# Reshaping a minibinder against a TusA family sulfurtransferase

The surface this binder covers on its target, a TusA family sulfurtransferase from an Acetobacteraceae bacterium, spans a short loop and neighboring helices. It combines exposed hydrophobic side chains with a histidine and several positive charges.

Target sequence: MLKVSLSESDSLDLRHLNCPLPFVRLHRAMRKLPKGETLKALVAKGTTSDEMAEWAEKMGYCATLSYKNDTECHFLLKRAS

Starting minibinder, 77 residues: DAEALADFIMTLAKMAMKSGLSEDSMREVVDDMAEIIKEIREENPELADELVKAIKKLAKESKNETFRKLVLKKFND

Predicted complex (target, then binder):
């Protein structure tokens, strides 16, 4: 089931989680994401944001940086196929 | 693809064993590893068996008692 409590962007807030837990939560959320849809992920700047692109590629996802500041990054994720 | 998932599993394990995760958080990580391994086993049973052996070896050699306990409990029975 999609998380109906998300905004219209279906955002997932992972800023409070220690690595590698954000990737575990992202994996679970992406498995539930309908094909062709996009998930917005909010992560703390650091290990999670630095590893996002490589992780997404390994999992078969496309991750696009949509916003960043000094403390956090936001990514848009979808299945590559 | 099973090889990419296996690589993710090893990366996840190495990050987890170096982390200060609580037991509940570590259990969440280990449970996700097991779910991914089930997907790998459907496509490539031999790769899944090798991956489980590698993860158990990593856990047995780990200084992280929580990681070692939960991994061995999950994959030994």
């Amino acid at each position: 089931m999609l998380k109906v409590s998300l905004s219209e962007s279906d955002s997932l807030d992972l800023r409070h989680l220690n690595c590698p837990l954000p990737f575990v939560r992202l994996h679970r959320a992406m498995r539930k994401l309908p094909k062709g849809e996009t998930l917005k992920a909010l992560v703390a700047k650091g290990t999670t944001s630095d590893e996002m692109a490589e992780w997404a590629e390994k999992m078969g996802y496309c991750a696009t940086l949509s916003y960043k500041n000094d403390t956090e990054c936001h990514f848009l994720l979808k299945r590559a196929s | 693809d099973a090889e990419a998932l296996a690589d993710f599993i090893m990366t996840l394990a190495k990050m987890a064993m170096k982390s200060g995760l609580s037991e509940d958080s570590m259990r969440e990580v280990v449970d996700d590893m097991a779910e991914i391994i089930k997907e790998i086993r459907e496509e490539n049973p031999e790769l899944a068996d090798e991956l489980v052996k590698a993860i158990k070896k990593l856990a047995k050699e780990s200084k992280n008692e929580t990681f070692r306990k939960l991994v061995l409990k999950k994959f030994n029975d």

At the start, binder helix 1 ran from the target's K58, M59, W55 and F23 to its loop residues C19 and P20. Helix 2 followed target L21, V24, R25, H27, R28 and R31. All structures and binding effects here were computed, and none has been tested experimentally.

Every swap was made in the binder, and each variant was compared with the working design, the best one up to that point.

## 1. E39→A

Introducing E39→A gave no real shift in predicted binding. The glutamate, on helix 2, had formed a salt bridge with target R31, while alanine made no steady contact. That bridge appeared dispensable, perhaps because exposed charges are already well satisfied by water. The working design kept E39.

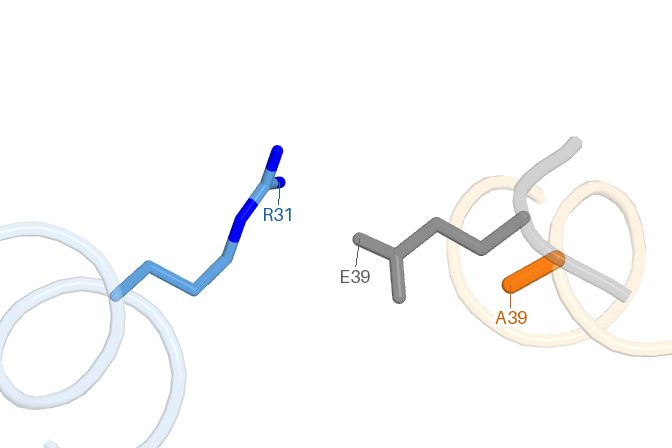
E39→A beside target R31, with the old side chain in gray, the new one in orange and target residues in blue. The close-ups each come from a single predicted structure, whose polar contacts are dashed; the description keeps to bonds found in a majority of the models.

## 2. L12→V and M15→I

With L12→V and M15→I, predicted affinity was lower than for the working design. On helix 1, L12 had rested against target P20 and V24, and M15 against target C19 and P20. The variant could not be placed reliably, leaving its contacts unknown. Both replacements branch close to the backbone, which may have suited this helix poorly. Neither was kept.

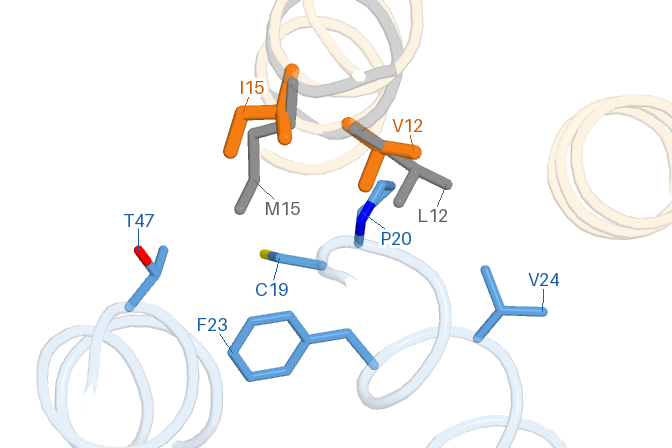
L12→V and M15→I laid onto the earlier design's pose, with target C19, P20, F23, V24 and T47.

## 3. L12→D

L12→D was expected to weaken binding greatly. No dependable pose emerged, but the chemistry suggests a reason. Leucine had covered the target's nonpolar P20 and V24, and aspartate would have to shed water there with no charged partner in return. L12 stayed.

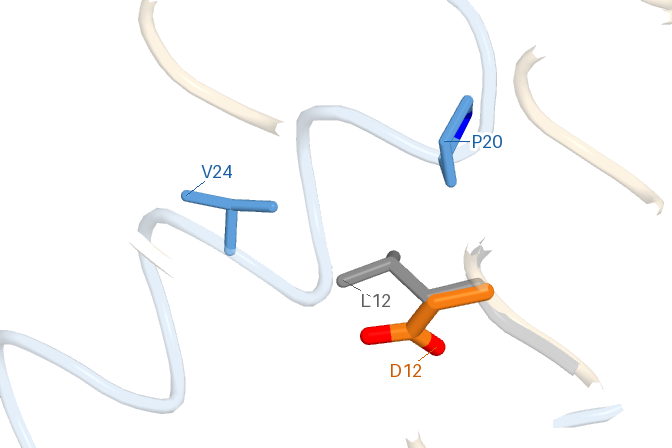
L12→D laid onto the earlier design's pose, with target P20 and V24.

## 4. L12→W and D32→N

Predicted affinity for the variant with L12→W and D32→N stayed about the same. Tryptophan kept leucine's contacts with target P20 and V24 and also reached F23 and H27. On helix 2, asparagine still touched target V24 but lacked aspartate's hydrogen bond to H27 and salt bridge to R28.

Binder S19 gained a hydrogen bond to the backbone of target C19, while the bridge from binder D7 to target K58 and some helix 2 packing disappeared. Gains and losses may have canceled, and the working design was unchanged.

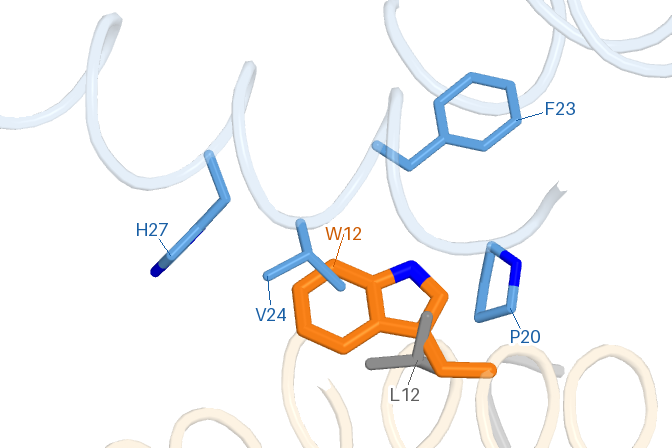
L12→W with target P20, F23, V24 and H27.

## 5. A16→P and E28→I

I'd call A16→P with E28→I a heavy loss for predicted binding. A16, on helix 1, had touched target P20. E28, on helix 2, had lain against target L21 and R25 and paired with the arginine's charge. The new pose was uncertain. Proline can disrupt a helix and isoleucine cannot form a salt bridge, so either could have been responsible. Both were dropped.

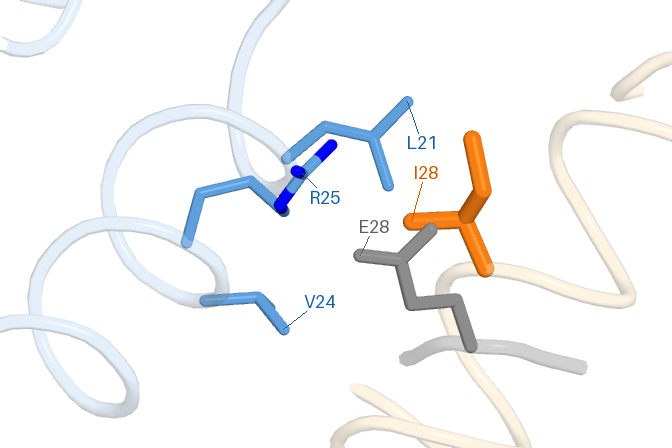
E28→I with target L21, V24 and R25.

## 6. M15→S and L21→D

Introducing M15→S and L21→D brought a steep decline in predicted binding, with no trustworthy pose. M15 had covered target C19 and P20, while the binder's own L21, in a loop, had only grazed target N18, C19 and P20. Both swaps replaced hydrophobic side chains with polar ones near the target loop, and this variant could not separate their effects. It was set aside.

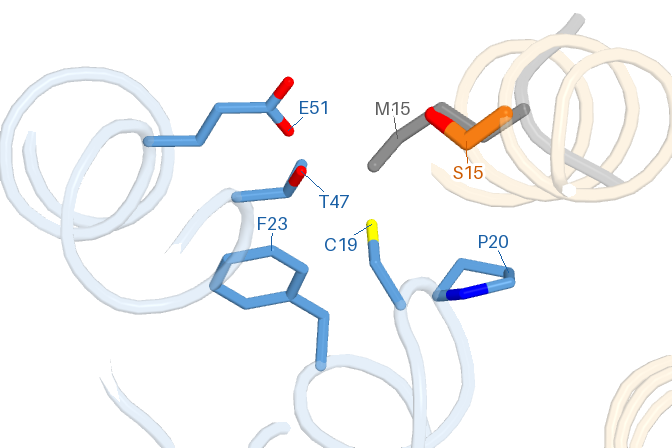
M15→S with target C19, P20, F23, T47 and E51.

## 7. A4→E and E28→L

The variant carrying A4→E and E28→L had lower predicted affinity than the working design. A4, on helix 1, had touched target K58, but glutamate made no steady contact despite its complementary charge. Leucine at 28 lost the packing and salt bridge with target R25 and only brushed target L21. Binder V29 also lost contact with target V24. Position 28 may prefer an acid, although both hydrophobic replacements had come with a second swap. Neither change was kept.

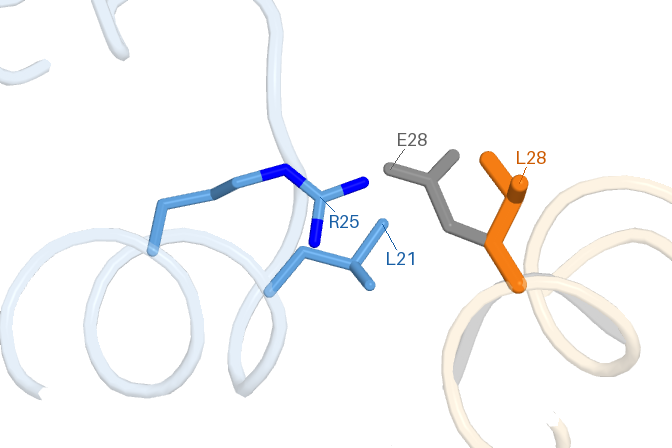
E28→L with target L21 and R25, the old binder laid onto the new pose.

## 8. A4→W and A16→L

A4→W with A16→L was expected to weaken binding. The helix 1 alanines had sat against target K58 and P20, respectively. Larger side chains may have crowded these close approaches, but the model settled on no reliable arrangement that could show this. Both alanines remained.

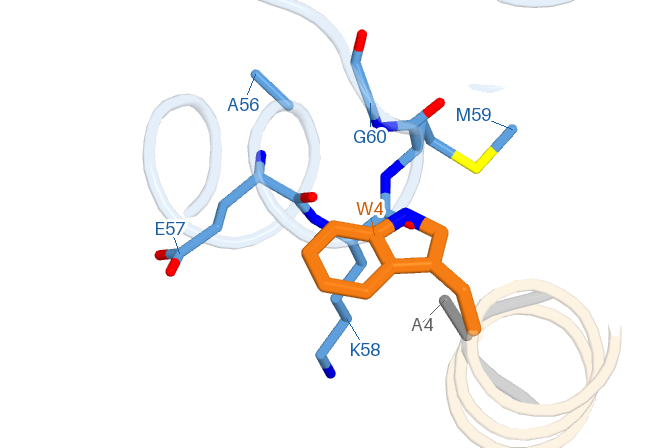
A4→W laid onto the earlier design's pose, with target A56, E57, K58, M59 and G60.

## 9. S19→A and I36→T

Predicted affinity for the variant with S19→A and I36→T was essentially unchanged. Alanine in the binder loop skimmed target C19, as serine had. On helix 2, threonine preserved isoleucine's contact with target H27, suggesting room for a smaller, more polar residue. The bridge from binder D7 to target K58 vanished without an evident net cost. The starting sequence remained the working design.

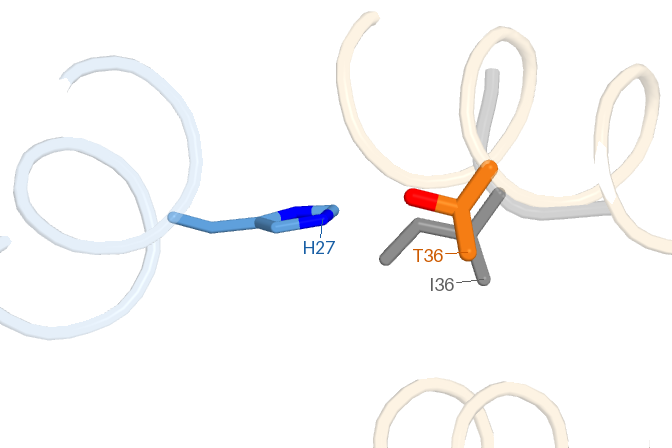
I36→T with target H27.

## 10. S25→Q and D32→T

I'd call S25→Q with D32→T a win for predicted binding. Both sit on helix 2. Glutamine lay against target L21, as serine had. Threonine kept the contact with target V24 and hydrogen-bonded to R28, giving up aspartate's salt bridge there and its hydrogen bond to H27. Binder F8 gained contact with target H27, while binder V29 lost target P20.

Threonine's methyl and hydroxyl groups may suit this boundary between nonpolar and charged surface, though glutamine could equally have contributed. Both swaps entered the working design.

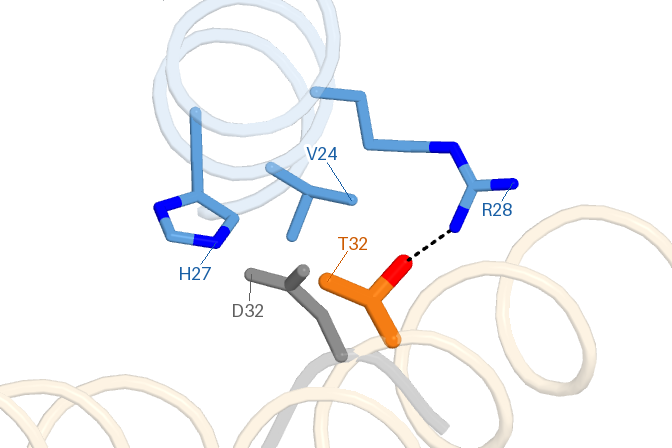
D32→T with target V24, H27 and R28.

## 11. M15→S and K73→R

Introducing M15→S and K73→R improved predicted binding. Serine kept methionine's contact with target P20 but not with C19, and binder S19 gained a hydrogen bond to that cysteine's backbone. Position 73, on helix 4, made no steady target contact as either lysine or arginine.

A smaller residue at 15 may have let the loops settle together, although an indirect effect of R73 cannot be excluded. The result also cast suspicion on L21→D as the trouble in variant 6. Both swaps were carried forward.

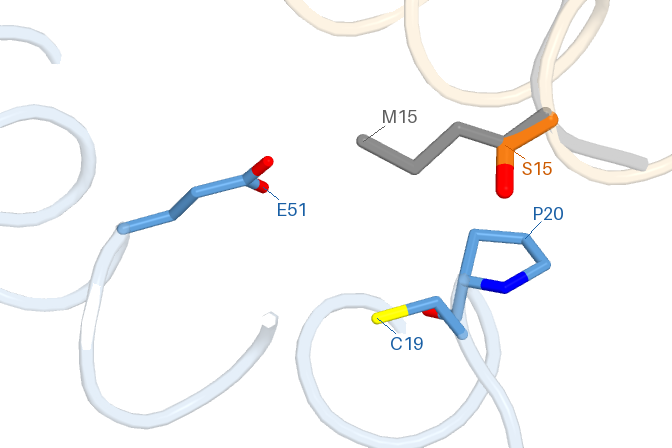
M15→S with target C19, P20 and E51.

## 12. F8→L and T32→A

With F8→L and T32→A, predicted affinity was far below that of the working design. From helix 1, F8 had nestled among target F23, H27, W55 and M59, whereas leucine reached only M59. Alanine at 32 still touched target V24 but could not hydrogen-bond to R28. Binder V29 gained contact with target L21. Emptying the aromatic pocket is a plausible cause, though the lost hydrogen bond may share the blame. F8 and T32 were retained.

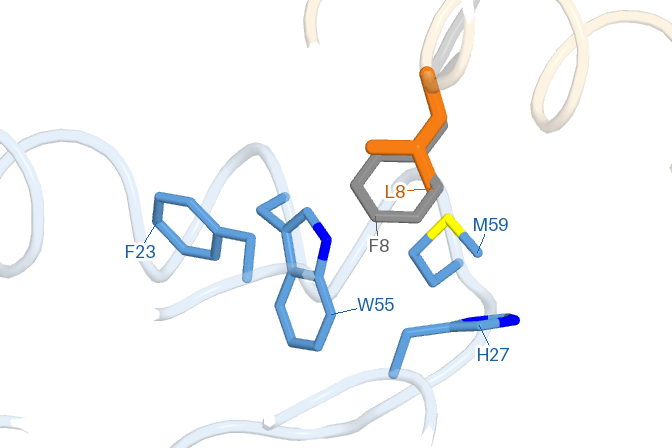
F8→L with target F23, H27, W55 and M59.

## 13. A4→L and L21→S

A4→L with L21→S was expected to weaken binding sharply. Leucine at 4 leaned on target K58, which alanine by now only grazed. Serine at binder position 21 traded faint contacts with target N18, C19 and P20 for a faint one with target L21. Binder A16 lost target P20, and binder S19 lost its hydrogen bond to target C19.

Both polar replacements of binder L21 had now appeared in poor variants, hinting that leucine supports the binder's loop, although neither was tested alone. The variant was discarded.

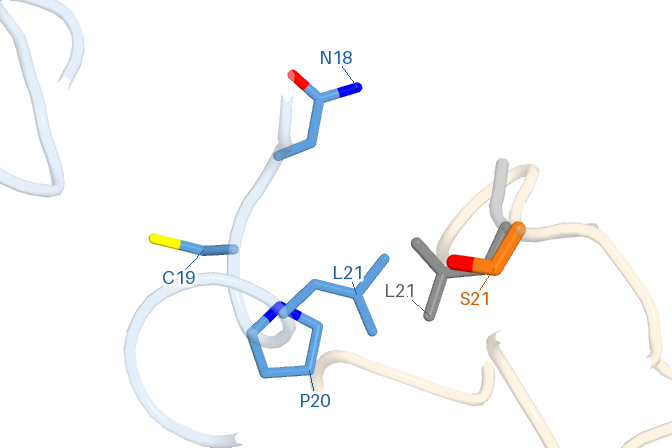
Binder L21→S with target N18, C19, P20 and L21.

## 14. V29→A

Predicted affinity for the V29→A variant fell a long way. Valine on helix 2 had pressed against target V24, which alanine hardly reached. Binder L21 gained contact with target P20 while binder A16 lost it. Removing valine's methyl groups probably left a gap in the hydrophobic center of the interface. V29 stayed.

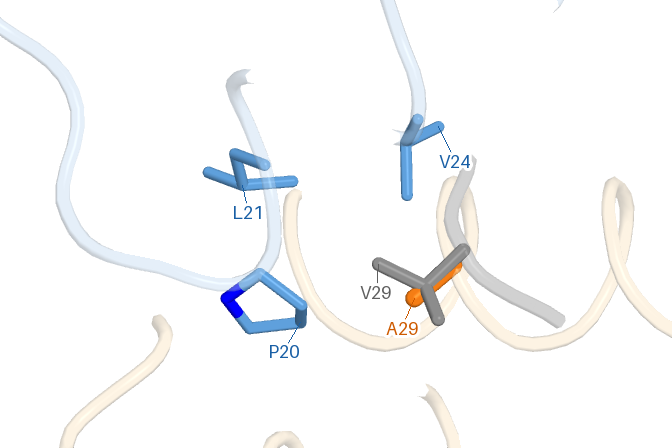
V29→A with target P20, L21 and V24.

## 15. L5→I

I'd call L5→I a major setback for predicted binding. In the working design, this helix 1 leucine only lightly touched target H27 and M59. Isoleucine kept a light touch on M59, and binder A16 lost target P20. These small changes do not explain so large a drop, though the different branching may have disturbed the binder's own packing. L5 was kept.

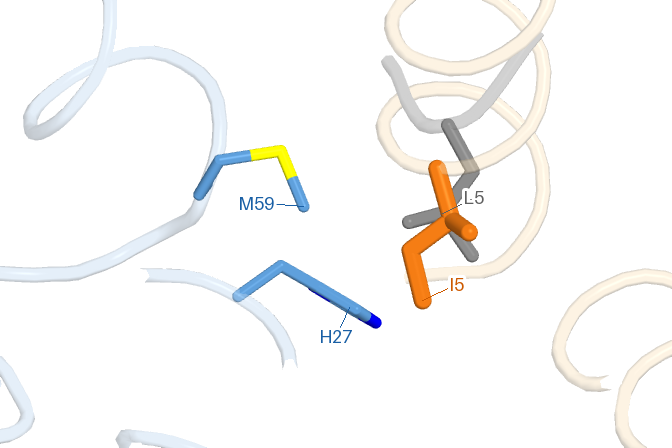
L5→I with target H27 and M59.

## 16. T32→H

Introducing T32→H raised predicted binding. Threonine had touched target V24 and hydrogen-bonded to R28. Histidine lay against V24, H27 and R28 and hydrogen-bonded to H27 instead. Binder I36 also reached target R31, while the bond from binder S19 to target C19 was lost and so appeared nonessential.

The gain belonged to this single swap, probably because a compact polar ring could cover more surface while still making a hydrogen bond. H32 joined the working design.

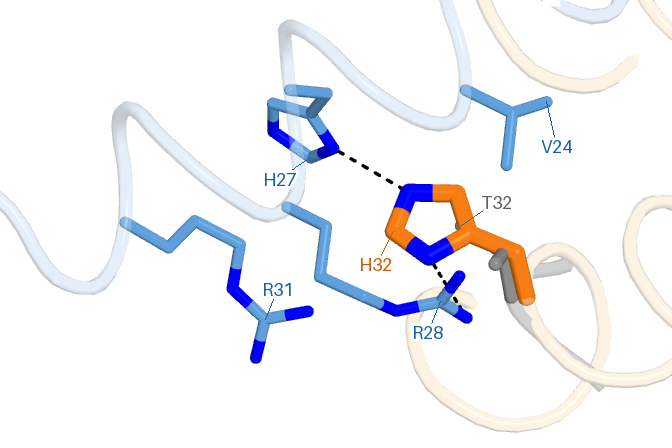
T32→H with target V24, H27, R28 and R31.

## 17. S15→A and H32→Y

The variant combining S15→A and H32→Y had much lower predicted affinity than the working design. Alanine touched target P20 as serine had, and tyrosine reproduced histidine's contacts with target V24, H27 and R28, including the hydrogen bond to H27.

The losses lay nearby: binder E28 no longer bridged to target R28, and binder V29 left target P20 and V24. The longer ring may have pushed helix 2 away, though the missing serine hydroxyl could also have mattered. Neither swap was kept.

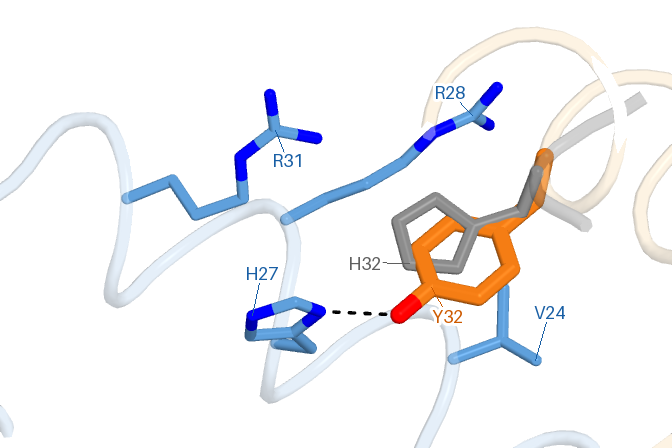
H32→Y with target V24, H27, R28 and R31.

## What this target wants from a binder

The best design was variant 16, carrying M15→S, S25→Q, D32→H and K73→R relative to the start. Its predicted binding was far better than the starting design's, and its interface was modeled with confidence.

Final sequence: DAEALADFIMTLAKSAMKSGLSEDQMREVVDHMAEIIKEIREENPELADELVKAIKKLAKESKNETFRKLVLRKFND

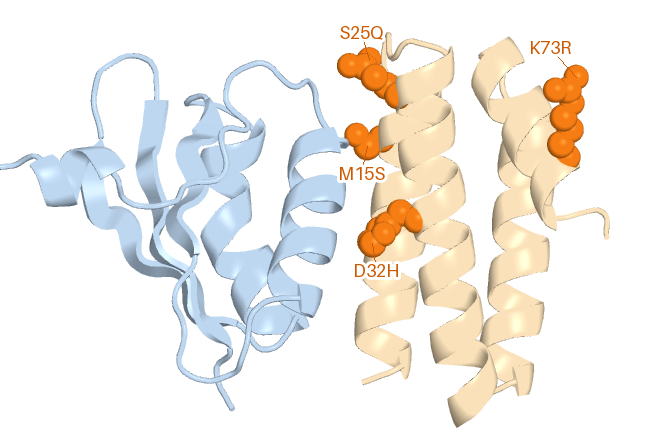
The whole final complex, with the target in pale blue, the binder in pale orange and side chains that differ from the start as orange spheres.

The predictions favor a well-filled hydrophobic center, with binder L12 and V29 covering target P20 and V24, and an aromatic F8 among target F23, H27, W55 and M59. Single swaps support L12 and V29 directly, while the case for F8 rests on its contacts and a paired swap. Near target P20, they favor the small S15 and A16, also on evidence from pairs.

Along helix 2, the predictions favor histidine at 32, against target V24, H27 and R28. The best design also places Q25 against target L21 and an acidic E28 between target R25 and R28. Outer salt bridges, from binder D7 to target K58 and binder E35 and E39 to target R31, complete the interface, although the E39 bridge proved dispensable in the starting model.

The clearest things to avoid are aspartate at 12, alanine at 29 and isoleucine at 5. Paired swaps also argue for caution with polar residues at binder position 21, hydrophobic ones at 28, proline at 16, tyrosine at 32 and added bulk at 4 or 16.